The starting design was an antibody Fv set against 6-pyruvoyl tetrahydrobiopterin synthase, which it met with two loops from each of its chains. Every structure and binding outcome described here came from a prediction model, and none was measured.

Target sequence: MTERIGYITRVQSFSACHRLHLTDEENKEVYGKCNNPYGHGHNYKVEVTVRGKIDPVTGMVMNLTDLKRCIEEVIMIPLDHKNLDKDVPYFADVVSTTENLAIYIWDNMAKALPASLLYEIRIHETDKNIVVYRGE

Starting design: VH: QVQLVQSGAEVKKPGASVKVSCKASGYTFTDYNINWVRQAPRQGLEWMGMIIPFSDIKRYAQKFKDRVTMTRDTSTSTVYMELSSLRSEDTAVYYCARTDVATVTAPLDYWGQGTLVTVSS VL: DIVMTQTPLSLSVTPGQPASISCRSSESLYFPQFGNLLYWYLHKPGQPPQLLIYLASNRASGVPDRFSGSGSGTDFTLKISRVEAEDVGVYYCMQRLRLPFTFGGGTKVEIK

Co-folded model of the target and the binder:
Amino acid sequence: MTERIGYITRVQSFSACHRLHLTDEENKEVYGKCNNPYGHGHNYKVEVTVRGKIDPVTGMVMNLTDLKRCIEEVIMIPLDHKNLDKDVPYFADVVSTTENLAIYIWDNMAKALPASLLYEIRIHETDKNIVVYRGE
Amino acid sequence: QVQLVQSGAEVKKPGASVKVSCKASGYTFTDYNINWVRQAPRQGLEWMGMIIPFSDIKRYAQKFKDRVTMTRDTSTSTVYMELSSLRSEDTAVYYCARTDVATVTAPLDYWGQGTLVTVSS
Amino acid sequence: DIVMTQTPLSLSVTPGQPASISCRSSESLYFPQFGNLLYWYLHKPGQPPQLLIYLASNRASGVPDRFSGSGSGTDFTLKISRVEAEDVGVYYCMQRLRLPFTFGGGTKVEIK
């Protein structure tokens, strides 16, 4: 019996800011919701990919409503419209780079999903700056 | 017939490393994850980690992450588990066991015969 | 880590009598669509562990119908309706909801 494997990606955008150096003028218009005068905001696009058997009865790898709920609880509620360095305890001691944000999101999504289902976190910090993390 | 055949027993001194092999046959090697589970004398089963042969992704239990390395050779359908900085409490029987990579509900369905590793000074 | 607690630690059972083993997890093992991610294994002397029950209540291929699993959430039970000599060994529950996968401490079943 050949099992069919599917990959499901849900894309979610959120905005957050983090501590910056002196050159952040180009981001002012995009991240006006950040209340930190030393902050630099981004509109992050996060792609959460799960991988698994396509259930022959339901036709699904997993229910997308459940994936959406996990993303809301793990990503949107804790991170959207937040200062990563001030409002997110993890980033009190961890530099809030996009790489470390990907690790944070991976770790928390992995706790919300059954083991082995989460395949990849992909974060677009900008159209050109993309970070991929697969839990390695 | 699905088989997982492990390398033979080993005796090691504290501080050394051991590398246990697990050769798979009777199924498509890249369709299944290989897990490593150990049992110390008079103790229960302890999951150490797993390797996904398709993508070479490894997930280790936190207890072992700094000392364990899992690798695979798809050309020989073999997985290796190396445990370094051995201590006397690492004396155990080490098992490889497979799970269906596609299914989050899949059990550890077939197990190797076990490899006794004895760590003594 | 999810802690799995088995009771009793051992059972001494007259052949033909029932046996019951309890497994409790520190958090619910239920996930929608996938069910209860709880598994039972038997470790007989001189053999590797063997799967008895998957997803709390389903018997693995070749497992006699005297074995049954039940329970949900955090509380699970393995029952052997009539214990036979070949059932001697240590029984383990395992969860795979979260990494690391964790086992109960084991229940040794002996014939008296």

Numbering is sequential along each chain. Binder residues are marked heavy or light, and all others belong to the target.

The light chain gathered around a target loop containing Pro114 and Ala115. Light Phe31, light Phe34 and light Leu97 lay against the proline, as did heavy Val104, while light Leu99 and light Phe101 covered the alanine. Heavy Ala102 formed a backbone hydrogen bond with Lys53 in a target strand, and CDR-H2 reached Trp106 and Glu136.

The first step combined heavy V101A, light F31R and light R98K, and the predicted effect was strongly negative. Heavy Val101 had grazed Arg51, light Phe31 had rested on Pro114, and light Arg98 had hydrogen-bonded to the backbone of Lys111 and Leu113. The variant could not be placed reliably. A charge in a nonpolar site or the loss of arginine's forked hydrogen-bonding group could have been responsible, but the effects were not separated.

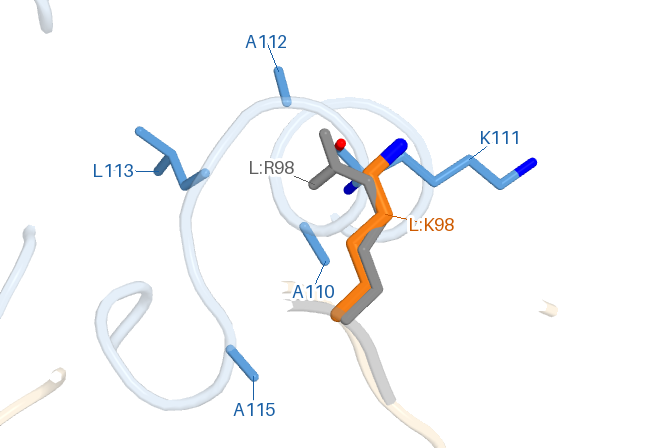
Light R98K is overlaid on the earlier pose near Lys111 and Leu113, with the old side chain gray, the new one orange and target residues blue. The close-ups each come from a single predicted structure, whose polar contacts are dashed; the text follows the consensus of the predictions, so the two can differ.

Light F31Y alone, in CDR-L1, was predicted to weaken binding greatly. The contact with Pro114 gave way to a model with no dependable pose. Since tyrosine adds only a hydroxyl, the site may have lacked room or a polar partner for it.

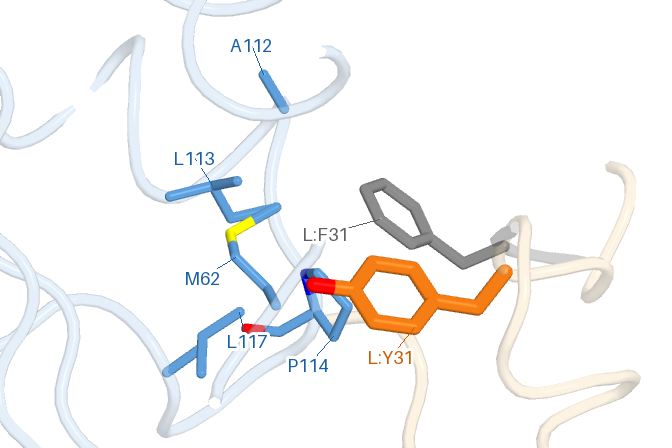
Light F31Y is overlaid on the earlier pose beside Met62, Leu113 and Pro114.

With light L97E, in CDR-L3, the design was expected to be a far weaker binder. The leucine had pressed against Pro114 while its backbone bonded to that of Ala115, and no trustworthy arrangement emerged with glutamate. Burying a carboxylate against proline was probably costly.

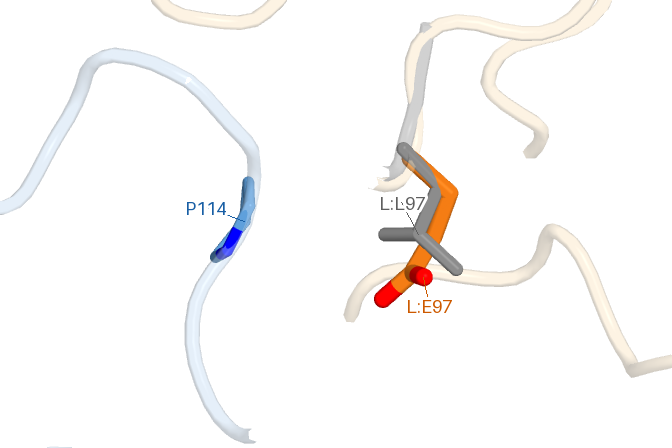
Light L97E is overlaid on the earlier pose next to Pro114.

Heavy V101S, in CDR-H3, was predicted to boost binding greatly and gave the best design so far. Serine, like valine, only brushed Arg51. Elsewhere, heavy Phe54 settled against Arg51 and heavy Ile57 left Glu136. The smaller, polar side chain may have let the loops seat differently, although its own contacts did not explain the gain.

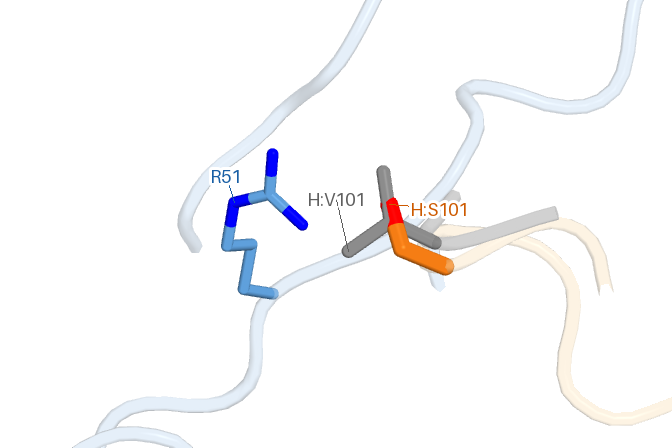
Heavy V101S is shown beside Arg51.

On this new background, heavy D100L underperformed severely in silico. The CDR-H3 aspartate had made glancing contact with Glu3, whereas the leucine skimmed Asp93 in a different binding pose. Removing an acid near another acid might seem helpful, but the aspartate perhaps supported the loop's shape.

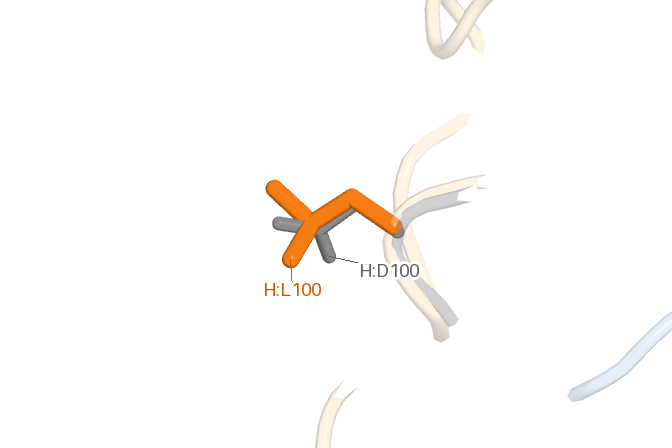
Heavy D100L is shown with the old binder laid onto the new pose and no target residue close enough to draw.

Light F31Q was predicted to diminish binding sharply. In the best design so far, the phenyl ring nestled among Met62, Leu113 and Pro114, and with glutamine the binder's placement became uncertain. As with arginine and tyrosine, added polarity seemed ill suited to this hydrophobic patch.

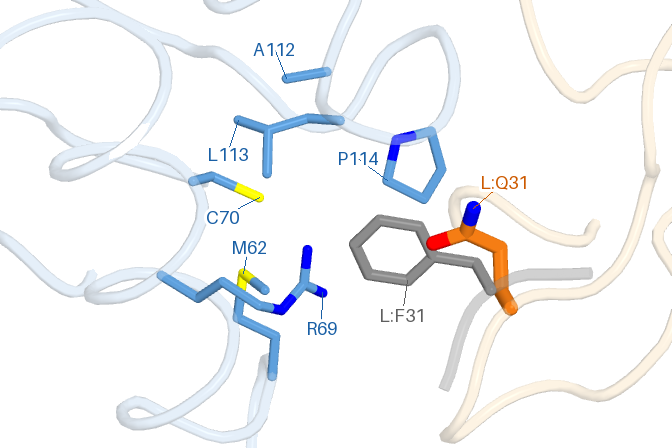
Light F31Q is overlaid on the earlier pose among Met62, Leu113 and Pro114.

Heavy V104T, in CDR-H3, was expected to give a much weaker binder. Valine had touched both Pro114 and Leu117, while threonine held only the proline. Several contacts shifted elsewhere, and light Arg98 lost its hydrogen bond to Leu113. Valine and threonine are similar in shape, so the likely cost was a hydroxyl facing a nonpolar surface.

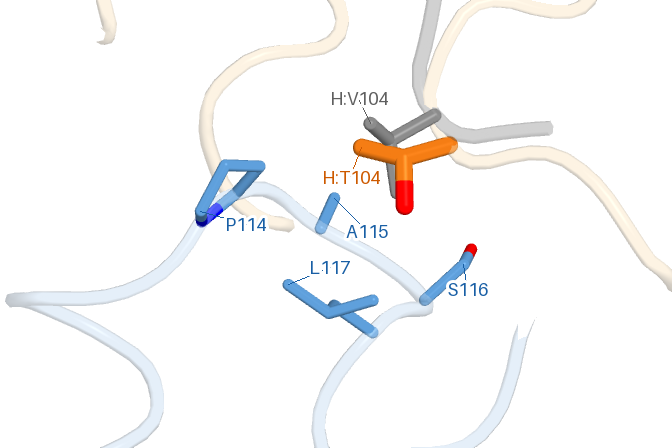
Heavy V104T is shown beside Pro114 and Leu117.

The next step joined heavy F54P, light F31Y and light R98G, with a strongly negative predicted effect. It removed the ring lying on Arg51 and the side chain bonding to the backbone of Lys111 and Leu113, and no reliable pose remained. The tyrosine had already been damaging alone, so the cost of the other two substitutions was unclear.

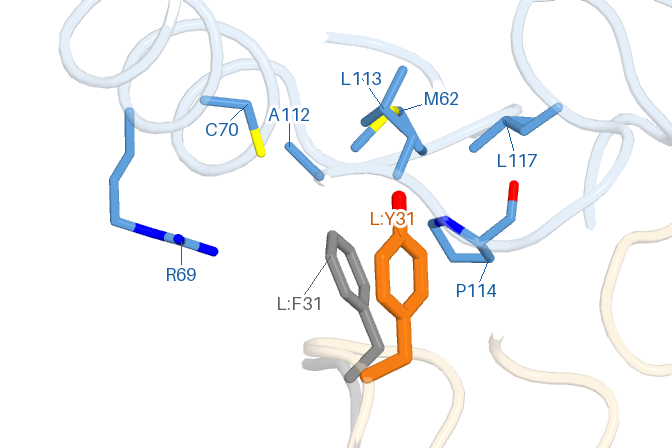
Light F31Y is overlaid on the earlier pose near Met62, Cys70, Leu113 and Pro114.

Together, heavy S55N, heavy T103D and light L37F were predicted to strengthen binding, and all three were carried forward. Heavy Asp103 formed a salt bridge with Lys53, which the threonine had only grazed. Light Phe37 lay against Pro114 more fully than the leucine had, and heavy Asn55 just reached Tyr119. Both the charge pairing and the added cover for the proline were plausible contributors, though neither was tested alone.

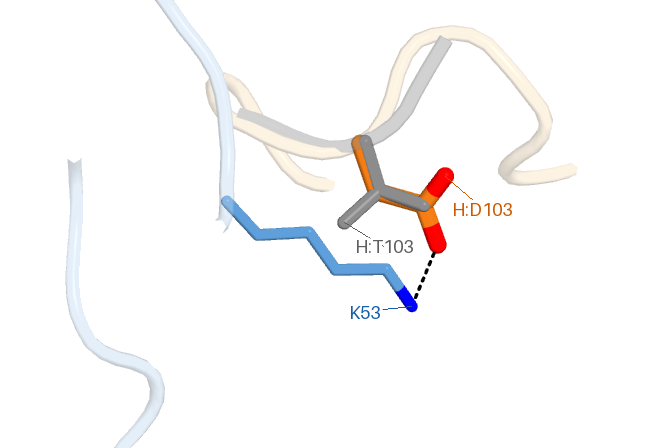
Heavy T103D is shown beside Lys53.

A variant with heavy D100E, heavy V104W and light P32Y underperformed the best design so far in silico. Heavy Glu100 made no lasting contact, heavy Trp104 kept Pro114 and Leu117 but not Ser116, and light Tyr32 reached Arg69 as well as Asp66. Meanwhile, light Phe34 came away from Pro114 and Leu117, and light Gln33 lost its hydrogen bond to Asn63. The bulkier rings may have displaced CDR-L1, but no single substitution could be blamed.

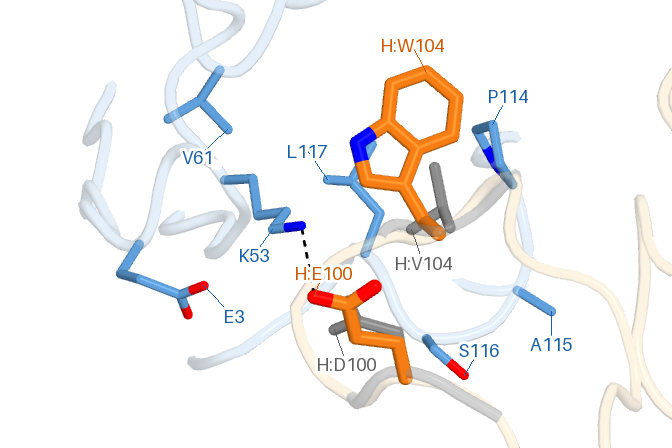
Heavy V104W and heavy D100E are shown with Glu3, Lys53, Pro114 and Leu117.

For light R96L, in CDR-L3, the predicted effect was positive, and the substitution was kept. Arginine had hydrogen-bonded to the backbone of Ala115, which leucine merely brushed, and heavy Val104 also slipped off Leu117. These losses did not explain the improvement. Possibly a neutral side chain was easier to accommodate here than a partly buried charge.

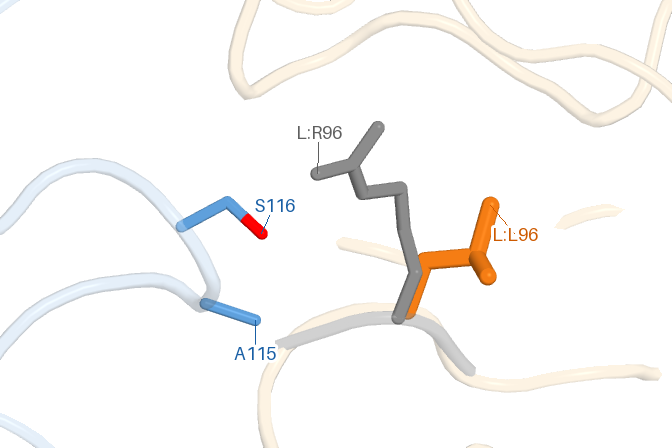
Light R96L is shown beside Ala115 and Ser116.

Combining heavy A106G, light P32K and light F101K was predicted to diminish binding. Light Lys32 formed a salt bridge with Asp66, but light Lys101 gave up the ring's contact with Ala115. Heavy position 106 had no stable contact before or after. Although CDR-H3 gained contacts with Arg51 and Leu117, light Phe31 left Cys70 and light Phe34 left Met62. The lost nonpolar packing, or a more flexible loop with glycine, may have outweighed the new ion pair.

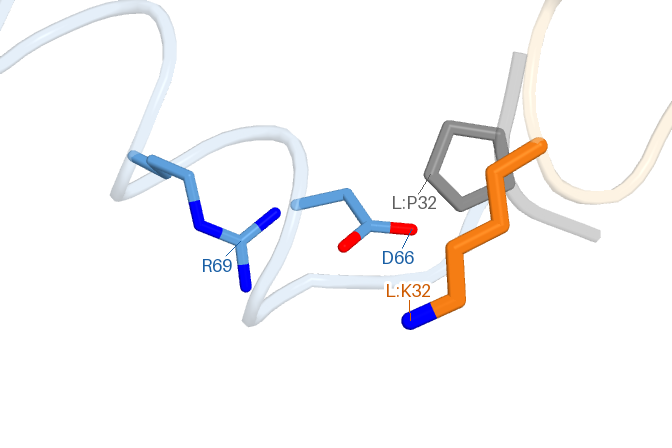
Light P32K is shown beside Asp66 and Arg69.

Light Q33W left predicted binding essentially unchanged and was not retained. Glutamine had rested on Met62 and bonded to the backbone of Asn63, whereas tryptophan spread over Thr58, Met60 and Asn63. Broader packing apparently made up for the lost hydrogen bond.

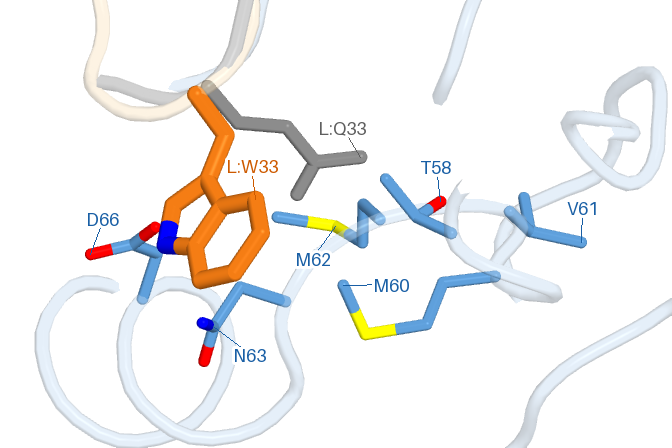
Light Q33W is shown with Thr58, Met60, Met62 and Asn63.

Heavy N33Q, in CDR-H1, was about neutral in silico and was set aside. Both amides only skimmed Ser116. Heavy Val104 regained Leu117 while heavy Phe54 left Arg51, shifts that may have offset each other.

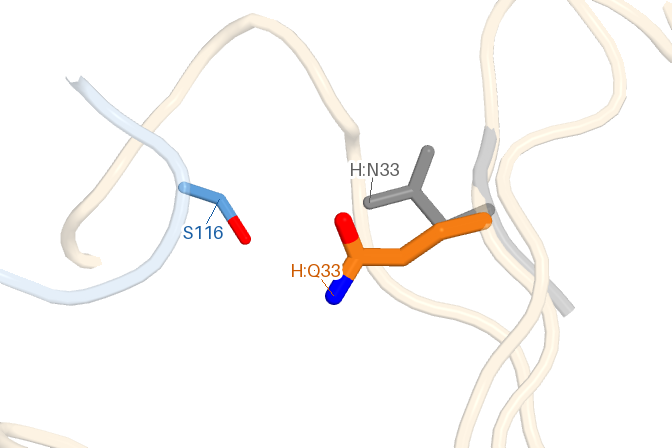
Heavy N33Q is shown beside Ser116.

With heavy R59G, in CDR-H2, the design was expected to bind about as well, and the best design so far stood. Arginine had lain against Gly135 and bonded to its backbone, while glycine made no lasting contact. This interaction near the end of the target chain seemed to contribute little.

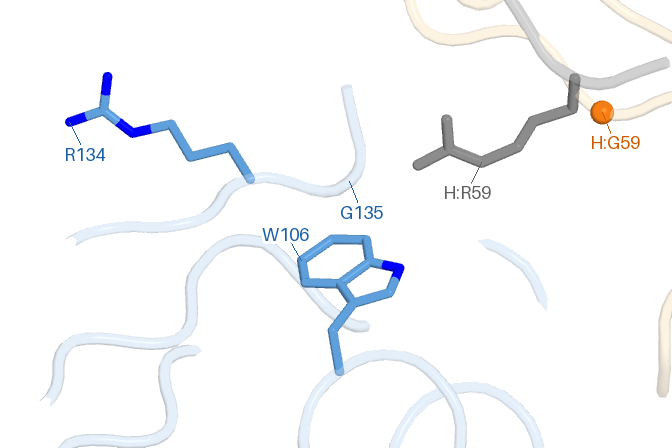
Heavy R59G is shown with Trp106, Arg134 and Gly135.

The best design overall carried heavy S55N, heavy V101S, heavy T103D, light L37F and light R96L. It was expected to be a far stronger binder than the start, and its interface was modelled with confidence.

Final design: VH: QVQLVQSGAEVKKPGASVKVSCKASGYTFTDYNINWVRQAPRQGLEWMGMIIPFNDIKRYAQKFKDRVTMTRDTSTSTVYMELSSLRSEDTAVYYCARTDSADVTAPLDYWGQGTLVTVSS VL: DIVMTQTPLSLSVTPGQPASISCRSSESLYFPQFGNFLYWYLHKPGQPPQLLIYLASNRASGVPDRFSGSGSGTDFTLKISRVEAEDVGVYYCMQLLRLPFTFGGGTKVEIK

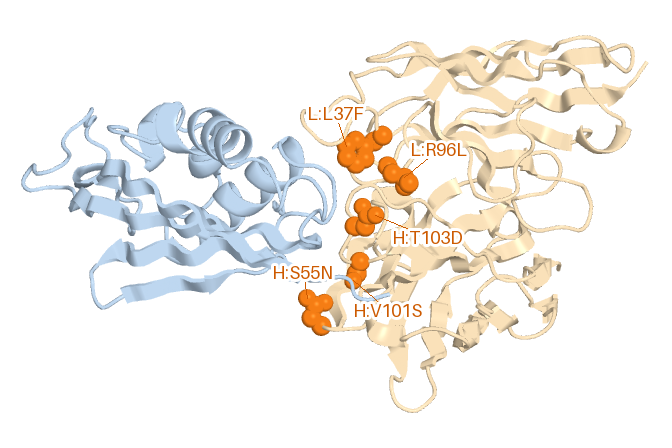
The whole final complex is shown with the target pale blue, the binder pale orange and the side chains that differ from the start as orange spheres.

Against this target, the predictions favored a nonpolar enclosure around Pro114 and Ala115. The clearest needs were phenylalanine at light 31, leucine at light 97 and valine at heavy 104, accompanied by rings at light 34, 37 and 101. Heavy Ala102 and light Arg98 supplied hydrogen bonds to the target backbone, though neither was tested alone. The predictions also preferred serine to valine at heavy 101, leucine to arginine at light 96, and aspartate to leucine at heavy 100. An acid at heavy 103, facing Lys53, belonged to a favorable combination, while light 33, heavy 33 and heavy 59 tolerated the changes tried. What the predictions disfavored most consistently was a charge, an amide or even one hydroxyl on the side chains packed against Pro114.